# Reading side-chain substitutions at a nanobody interface

The target was a phage gp6-like head-tail connector protein from Clostridia.

Target sequence: MFVTLEEAKGYLRVDSSDEDELILRLMETSDRLILDVTRQPPEELKEYESVVRTAELYVIAYLYEHREEADHKTMTETLKYLFFGIRREIF

Starting nanobody, numbered sequentially along the chain: EVQLVESGGGLVQPGRSLTLSCAASGFTLSMALSGWYRQAPGKQRELVAAIIGSDILYADSVKGRFTISRDNAKNSIYLQMNSLRPEDTALYYCAAATPRDGPLYWGQGTQVTVSS

Folding the sequences together gives this model.
């Protein structure tokens, strides 16, 4: 959504292209989870770019560490606390 | 065992400054989503500031007055609070979530009271 491949790789400390396809897939999963948690259309999330970027980096790194066995409930609970202070009606 | 220990709270006059510290043990903050939340009596806990990697997020009510930072060598985050107002009075919590450990962990809180 707002995090680029280069930014995600920088945060993960990945310096080769061997995992680019994997990381791009994690970025897509992150965006979908954020849309699901916030229940906001993408155009509404543009004004919340900084919090969305924070959420994207967290989810990408979480999935990268777990890869095959992500705990979706754990990620959702963390995202709820992150987004709670922005909109009282998100949850 | 994961622990977050806050310190630096206290009683200060309006317009003054405080620095809060949060030391982490049992995990590494450099990869964590971490930050500060606060809760005033009778109110809901609210985000004050968060940091992940080089990205920083502030609540609108503290922008320009508060600064979050992370010292990876000390495995700690800090909240520099300038130009304090009575409405900043709250219990301030350090919080962190790591990619490895999953859930959001909370400290016990440190009280900040801004009163003349």
């Amino acid at each position: 959504m707002f995090v680029t491949l280069e930014e995600a790789k920088g945060y993960l400390r990945v310096d080769s292209s061997d995992e680019d396809e994997l990381i791009l897939r994690l970025m897509e999963t992150s965006d979908r989870l954020i849309l699901d948690v916030t229940r906001q259309p993408p155009e509404e999330l543009k004004e919340y770019e900084s919090v969305v970027r924070t959420a994207e980096l967290y989810v990408i790194a979480y999935l990268y560490e777990h890869r095959e066995e992500a705990d979706h409930k754990t990620m959702t609970e963390t995202l709820k606390y992150l987004f709670f202070g922005i909109r009282r009606e998100i949850f | 065992e994961v622990q977050l220990v806050e310190s630096g709270g206290g009683l200060v006059q309006p317009g003054r400054s405080l620095t809060l510290s949060c030391a982490a043990s049992g995990f590494t903050l450099s990869m964590a989503l971490s930050g500060w939340y606060r809760q005033a009596p009778g109110k809901q806990r609210e985000l004050v500031a968060a940091i992940i990697g080089s990205d920083i997020l502030y609540a609108d009510s503290v922008k320009g007055r508060f600064t979050i930072s992370r010292d990876n060598a000390k495995n700690s985050i800090y909240l520099q609070m300038n130009s304090l107002r009575p409405e900043d009075t709250a219990l301030y919590y350090c919080a962190a979530a790591t990619p490895r450990d999953g859930p959001l962990y909370w400290g016990q809180g440190t009280q900040v009271t801004v009163s003349s």

All structures and binding outcomes here were predicted in silico, and none was measured.

## CDR3 and CDR1

As I read it, A97D was a predicted loss for binding, so the starting design remained the parent. Ala97, in the binder's CDR3, had only grazed target Tyr58 and Thr78, and the aspartate variant could not be placed reliably on the target. A carboxylate is costly to withdraw from water, and neither neighbor offered a positive charge in return, which may explain the loss.

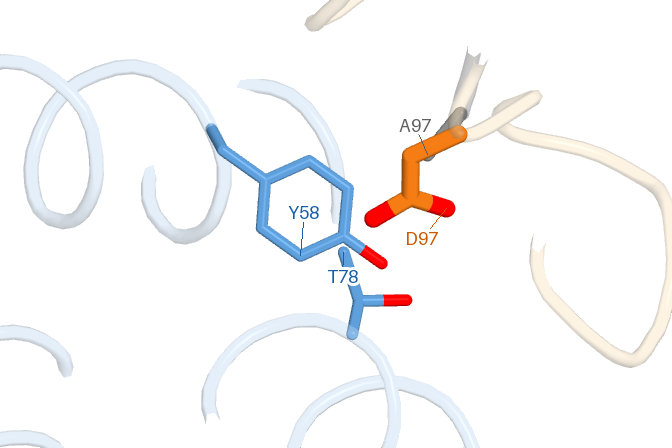
A97D overlaid on the parent's pose, with the old side chain in gray, the new one in orange, and target Tyr58 and Thr78 in blue. Each close-up shows one of several predicted models, with close polar atoms joined by dashes; only those that persist from model to model count as bonds in the text.

The predicted affinity conferred by L33V trailed that of the parent. Leu33 in CDR1 had rested against target Tyr58, whereas the variant had no dependable bound structure. Valine is also hydrophobic, but it is shorter and branches closer to the backbone, so it probably could not reproduce leucine's fit against the ring.

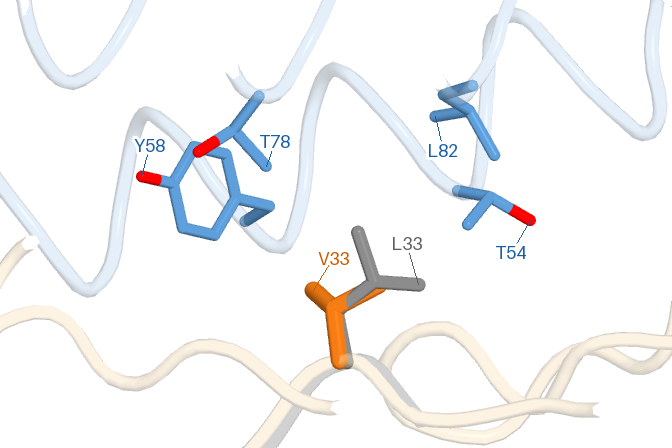
L33V overlaid on the parent's pose, with target Thr54, Tyr58, Thr78 and Leu82.

The G102R variant was predicted to associate less readily than the parent. The backbone of Gly102 in CDR3 had formed a hydrogen bond to target Tyr58, but with arginine the binding geometry became uncertain. Glycine takes little room and permits turns that other residues resist, and the loop may have needed either property.

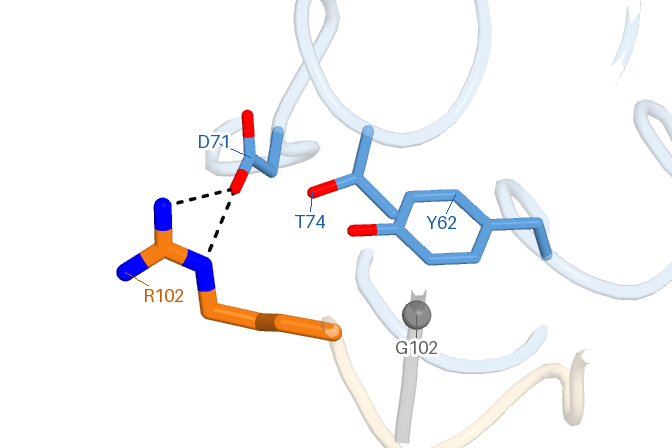
G102R with target Tyr62, Asp71 and Thr74.

S30D came out as a predicted gain for binding, and this variant became the parent. Ser30 in CDR1 had made no lasting contact with the target, while Asp30 formed a salt bridge with Arg13 in a target loop. The benefit most likely came from giving an idle position a charge that complemented its neighbor.

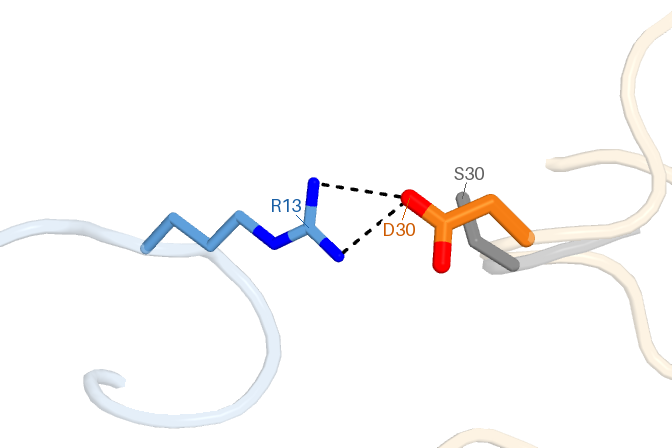
S30D with target Arg13.

## CDR2 and the glycine in CDR3

The computed affinity with I52E fell far below that of the parent. Ile52 in CDR2 had nestled among target Tyr11, Thr54, Leu57 and Tyr58, and no trustworthy pose emerged for the glutamate variant. This largely nonpolar patch presumably suited isoleucine's shape and offered little to a charged group.

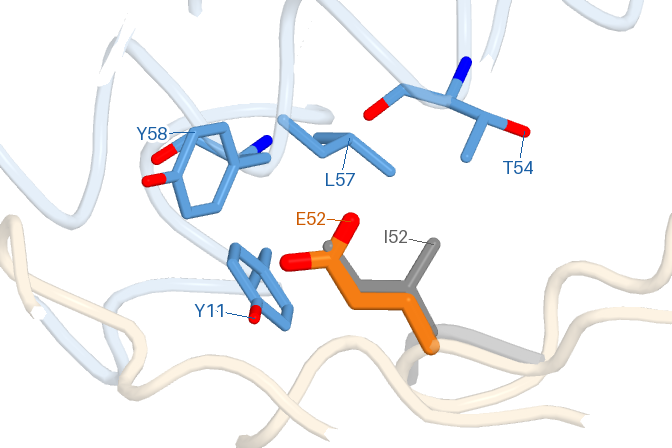
I52E overlaid on the parent's pose, with target Tyr11, Thr54, Leu57 and Tyr58.

The I52Y variant was expected to associate far less readily than the parent. Isoleucine's packing in the same patch gave way to an unresolved binding mode. Tyrosine has ample nonpolar surface, but its broad, rigid ring was probably a poor match for the space.

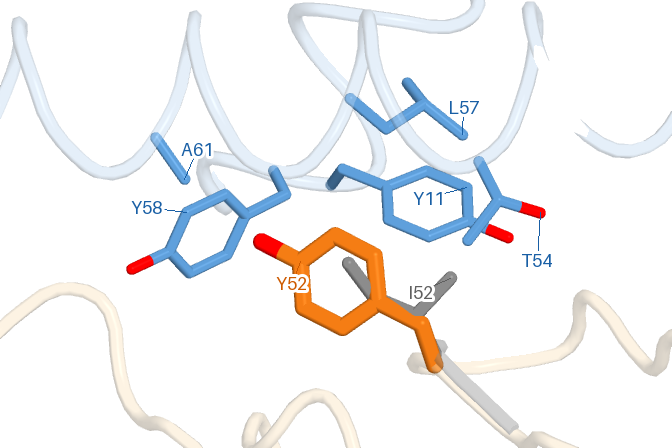
I52Y with target Tyr11, Thr54, Leu57, Tyr58 and Ala61.

I read Y58L as a predicted gain for binding, and it was carried forward alongside S30D. This substitution replaced the binder's own Tyr58, in CDR2, which should not be confused with the target's. Neither the tyrosine nor the leucine touched the target consistently, so the contacts did not explain the improvement.

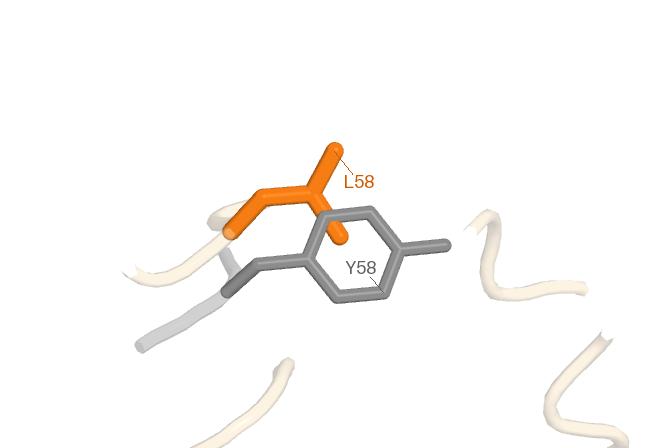
Y58L in the binder, with no target residue near enough to be drawn.

The modelled affinity conferred by G102T was lower than the parent's. In this parent, binder Gly102 only brushed target Thr74, and threonine did the same, so the contacts gave no clear cause. Taken with the arginine result, the loss suggested that CDR3 benefited from glycine's small size or backbone freedom.

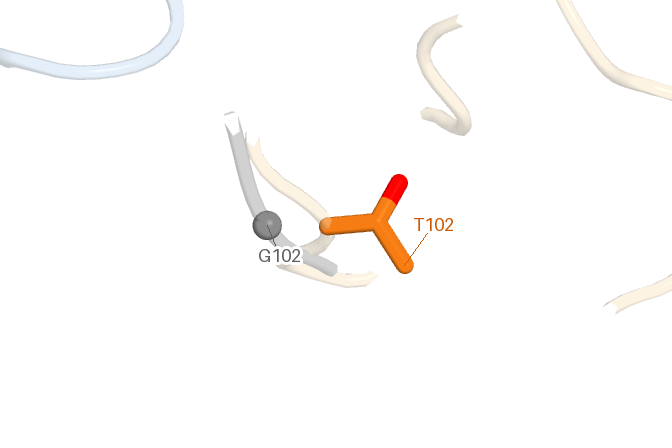
G102T in the binder, with no target residue within drawing range.

The G53S variant was predicted to bind less readily than the parent. Gly53 in CDR2 had lain just within reach of target Tyr11, and serine pressed more fully against that residue. The added contact evidently did not pay, perhaps because a side chain crowded the site or strained the turn beside binder Ile52.

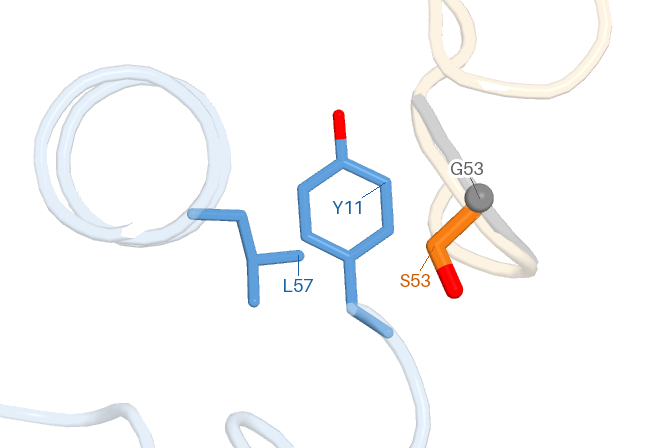
G53S with target Tyr11 and Leu57.

L57N amounted to a predicted loss for binding. The binder's Leu57, in CDR2, had lain against target Ser50 and Val51. Asparagine kept those contacts and added hydrogen bonds to Ser50 and the backbone of Val51, but binder framework residue Leu47 lost its packing and backbone hydrogen bond with target Gly85. The new bonds may not have repaid that loss and the cost of taking an amide out of water.

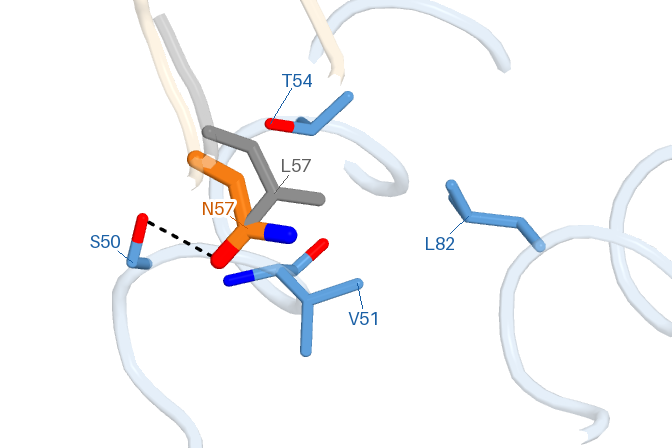
L57N with target Ser50, Val51, Thr54 and Leu82.

The predicted affinity conferred by L57G exceeded that of the parent, and the substitution joined S30D+Y58L in the new parent. Where leucine had packed against target Ser50 and Val51, glycine only skimmed those residues and Thr54. Elsewhere, binder Leu33 gained contact with target Thr54, and binder Leu47 exchanged its packing and backbone hydrogen bond with target Gly85 for packing against Val51 and Leu82. Binder Tyr37 lost its hydrogen bond to the backbone of target Tyr81. Removing the side chain plausibly let the nanobody settle against the helices in a way that neither leucine nor the similarly sized asparagine allowed.

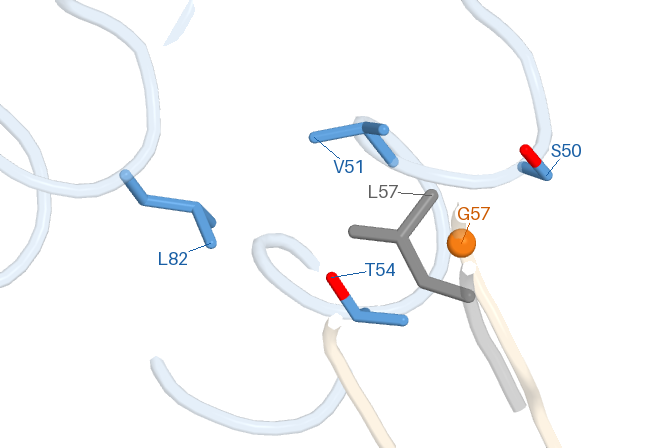
L57G with target Ser50, Val51, Thr54 and Leu82.

## The target surface from Tyr58 to His66

The A97R variant was predicted to associate far less readily than the parent. By now binder Ala97 sat against target Tyr58, and with arginine the complex had no reliable arrangement. Since both charges had fared poorly here, the likelier requirement was a small, nonpolar side chain.

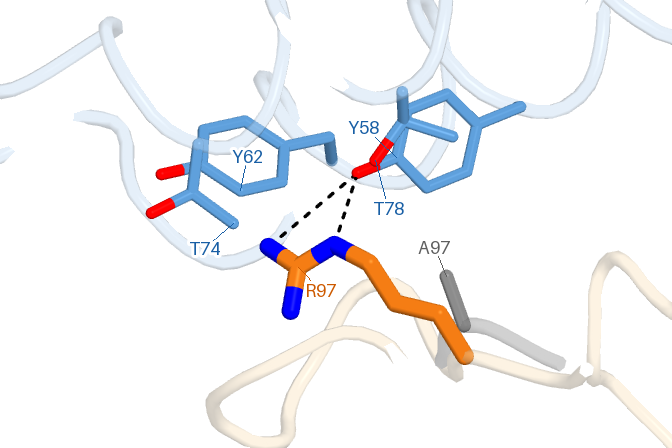
A97R with target Tyr58, Tyr62, Thr74 and Thr78.

In my reading, I52L was a large predicted loss for binding. Binder Ile52 had still engaged target Tyr11, Thr54, Leu57 and Tyr58, while the leucine variant could not be positioned with confidence. The two residues have the same atoms and differ in where they branch. Alongside the glutamate and tyrosine results, this suggested that the patch selected for shape as well as hydrophobicity.

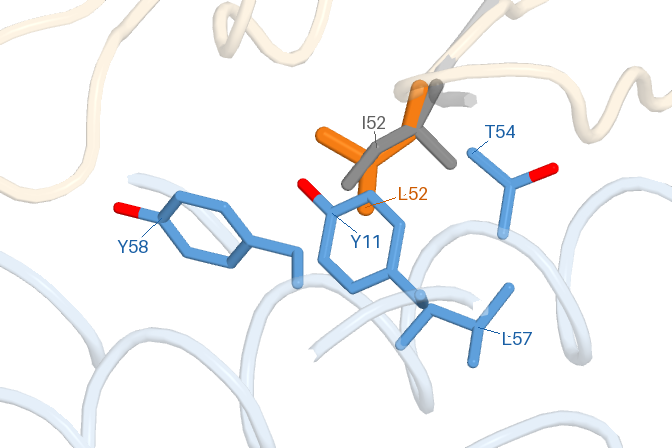
I52L with target Tyr11, Thr54, Leu57 and Tyr58.

The expected affinity with P99I fell short of the parent's. Pro99 in CDR3 had leaned on target Ala61 and Tyr62. Isoleucine instead met target Tyr58, Ala61 and Glu65, and binder Leu33 lost touch with target Thr54. Proline's ring restrains the backbone and may have held the loop in a shape that served the wider interface.

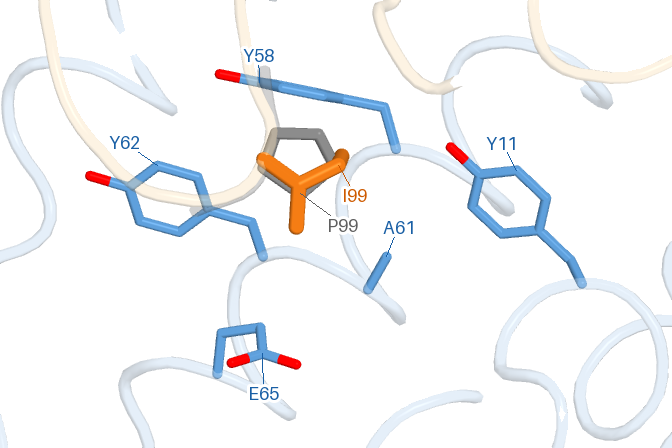
P99I with target Tyr11, Tyr58, Ala61, Tyr62 and Glu65.

The T98A variant was computed to bind far less readily than the parent. Both threonine and alanine at this CDR3 position made only glancing contact with target Tyr58, although the packing between binder Leu33 and target Thr54 disappeared. The contacts hardly accounted for so large a drop. Threonine may have supported the loop's conformation from within.

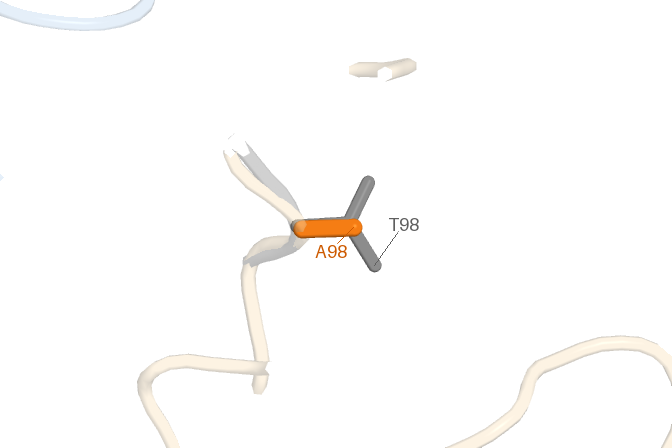
T98A in the binder, with no target residue close enough to show.

L33M registered as a large predicted loss for binding. Binder Leu33 had spanned target Thr54 and Tyr58, whereas methionine kept Tyr58 and traded Thr54 for Leu82. With both the shorter valine and the longer, more flexible methionine disfavored, this site appeared to prefer leucine's particular length and branching.

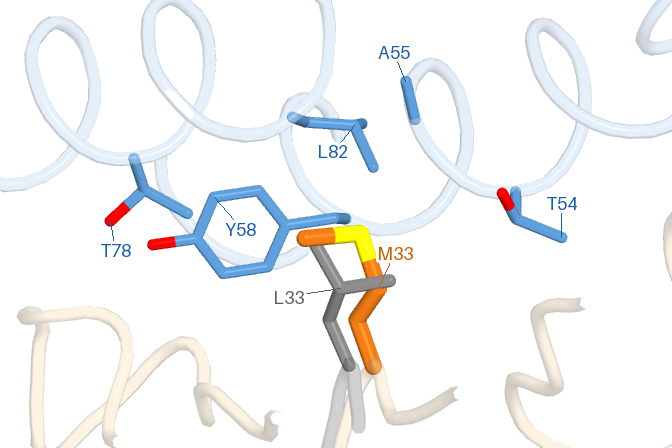
L33M with target Thr54, Ala55, Tyr58, Thr78 and Leu82.

The predicted affinity conferred by A97N lagged far behind that of the parent. Asparagine retained alanine's packing against target Tyr58 and added hydrogen bonds to that residue and Thr78, while binder Leu33 parted from target Thr54. Like aspartate and arginine, it was larger and more polar than alanine, and it may have disturbed the surrounding fit by more than its hydrogen bonds could repay.

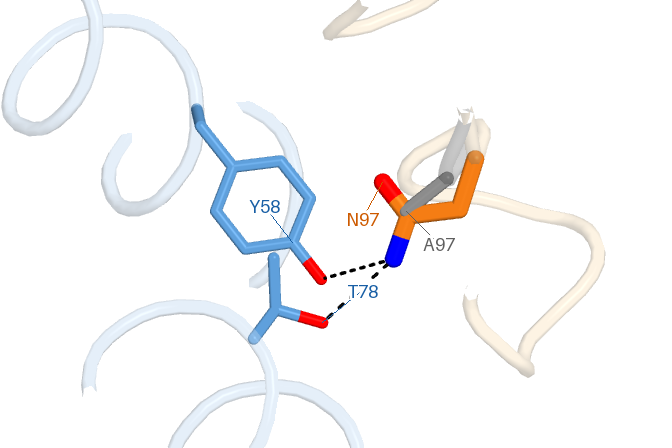
A97N with target Tyr58 and Thr78.

The R100H variant was predicted to associate about as readily as the parent, which was kept. Arg100 in CDR3 had formed a salt bridge with target Glu65 and a backbone hydrogen bond to target His66. Histidine preserved the backbone bond and replaced the salt bridge with a hydrogen bond and packing against Glu65. Binder Pro103 gained contact with target Thr74, while binder Asp30 lost its salt bridge to target Arg13. These changes may have roughly cancelled.

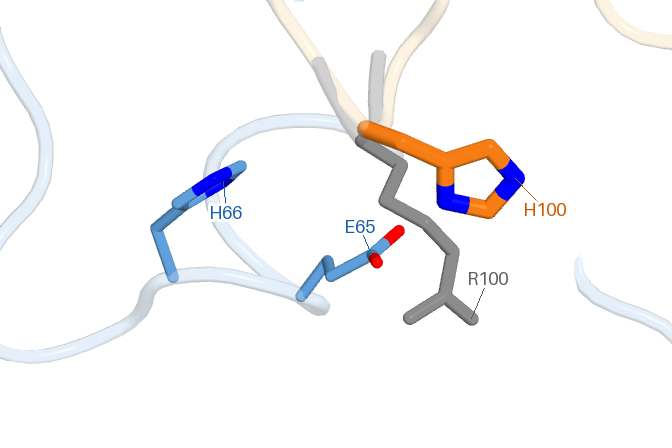
R100H with target Glu65 and His66.

## The interface as a whole

The best design was S30D+L57G+Y58L. Its predicted binding was far better than that of the starting nanobody, and its interface was modelled with moderate confidence.

Final sequence: EVQLVESGGGLVQPGRSLTLSCAASGFTLDMALSGWYRQAPGKQRELVAAIIGSDIGLADSVKGRFTISRDNAKNSIYLQMNSLRPEDTALYYCAAATPRDGPLYWGQGTQVTVSS

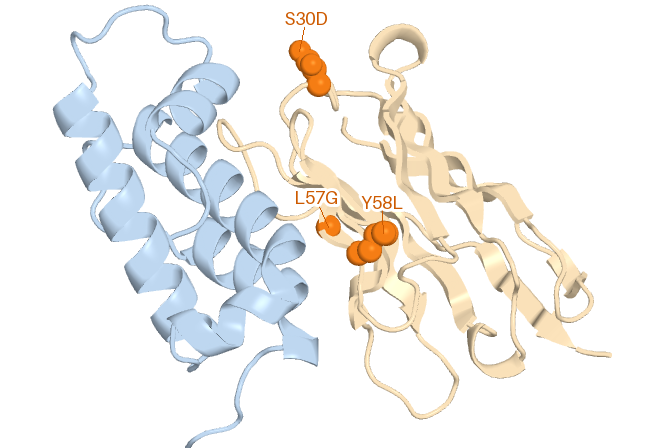
The final complex, with the target in pale blue, the binder in pale orange, and the S30D+L57G+Y58L substitutions as orange spheres.

The predictions favored a closely fitted nonpolar center around target Tyr58. On the binder, that meant isoleucine at 52, leucine at 33 and a small alanine at 97, and every replacement tried at these positions fared worse. Binder Met31 against target Tyr11 and binder Pro99 against target Ala61 and Tyr62 extended this surface. The binder's framework residues Tyr37, Gln44, Leu47 and Trp106, with CDR3 Leu104, together covered target Val51, Tyr81, Leu82 and Phe84, although neither they nor Met31 were varied.

Around that center, the predictions favored complementary polar groups, most clearly an acidic residue at binder position 30 facing target Arg13. Arginine and histidine served about equally at binder position 100, opposite target Glu65. Binder Asp55 paired with target Arg53, while binder Asp60 lay near the like-charged target Glu47, but neither position was tested.

Elsewhere in the binder, the predictions favored glycine at 53, 57 and 102, threonine at 98, and leucine over tyrosine at 58, despite their sparse or absent target contacts. They argued against putting charge or bulk in the center, reshaping its hydrophobic side chains even conservatively, and adding hydrogen bonds at the expense of packing elsewhere.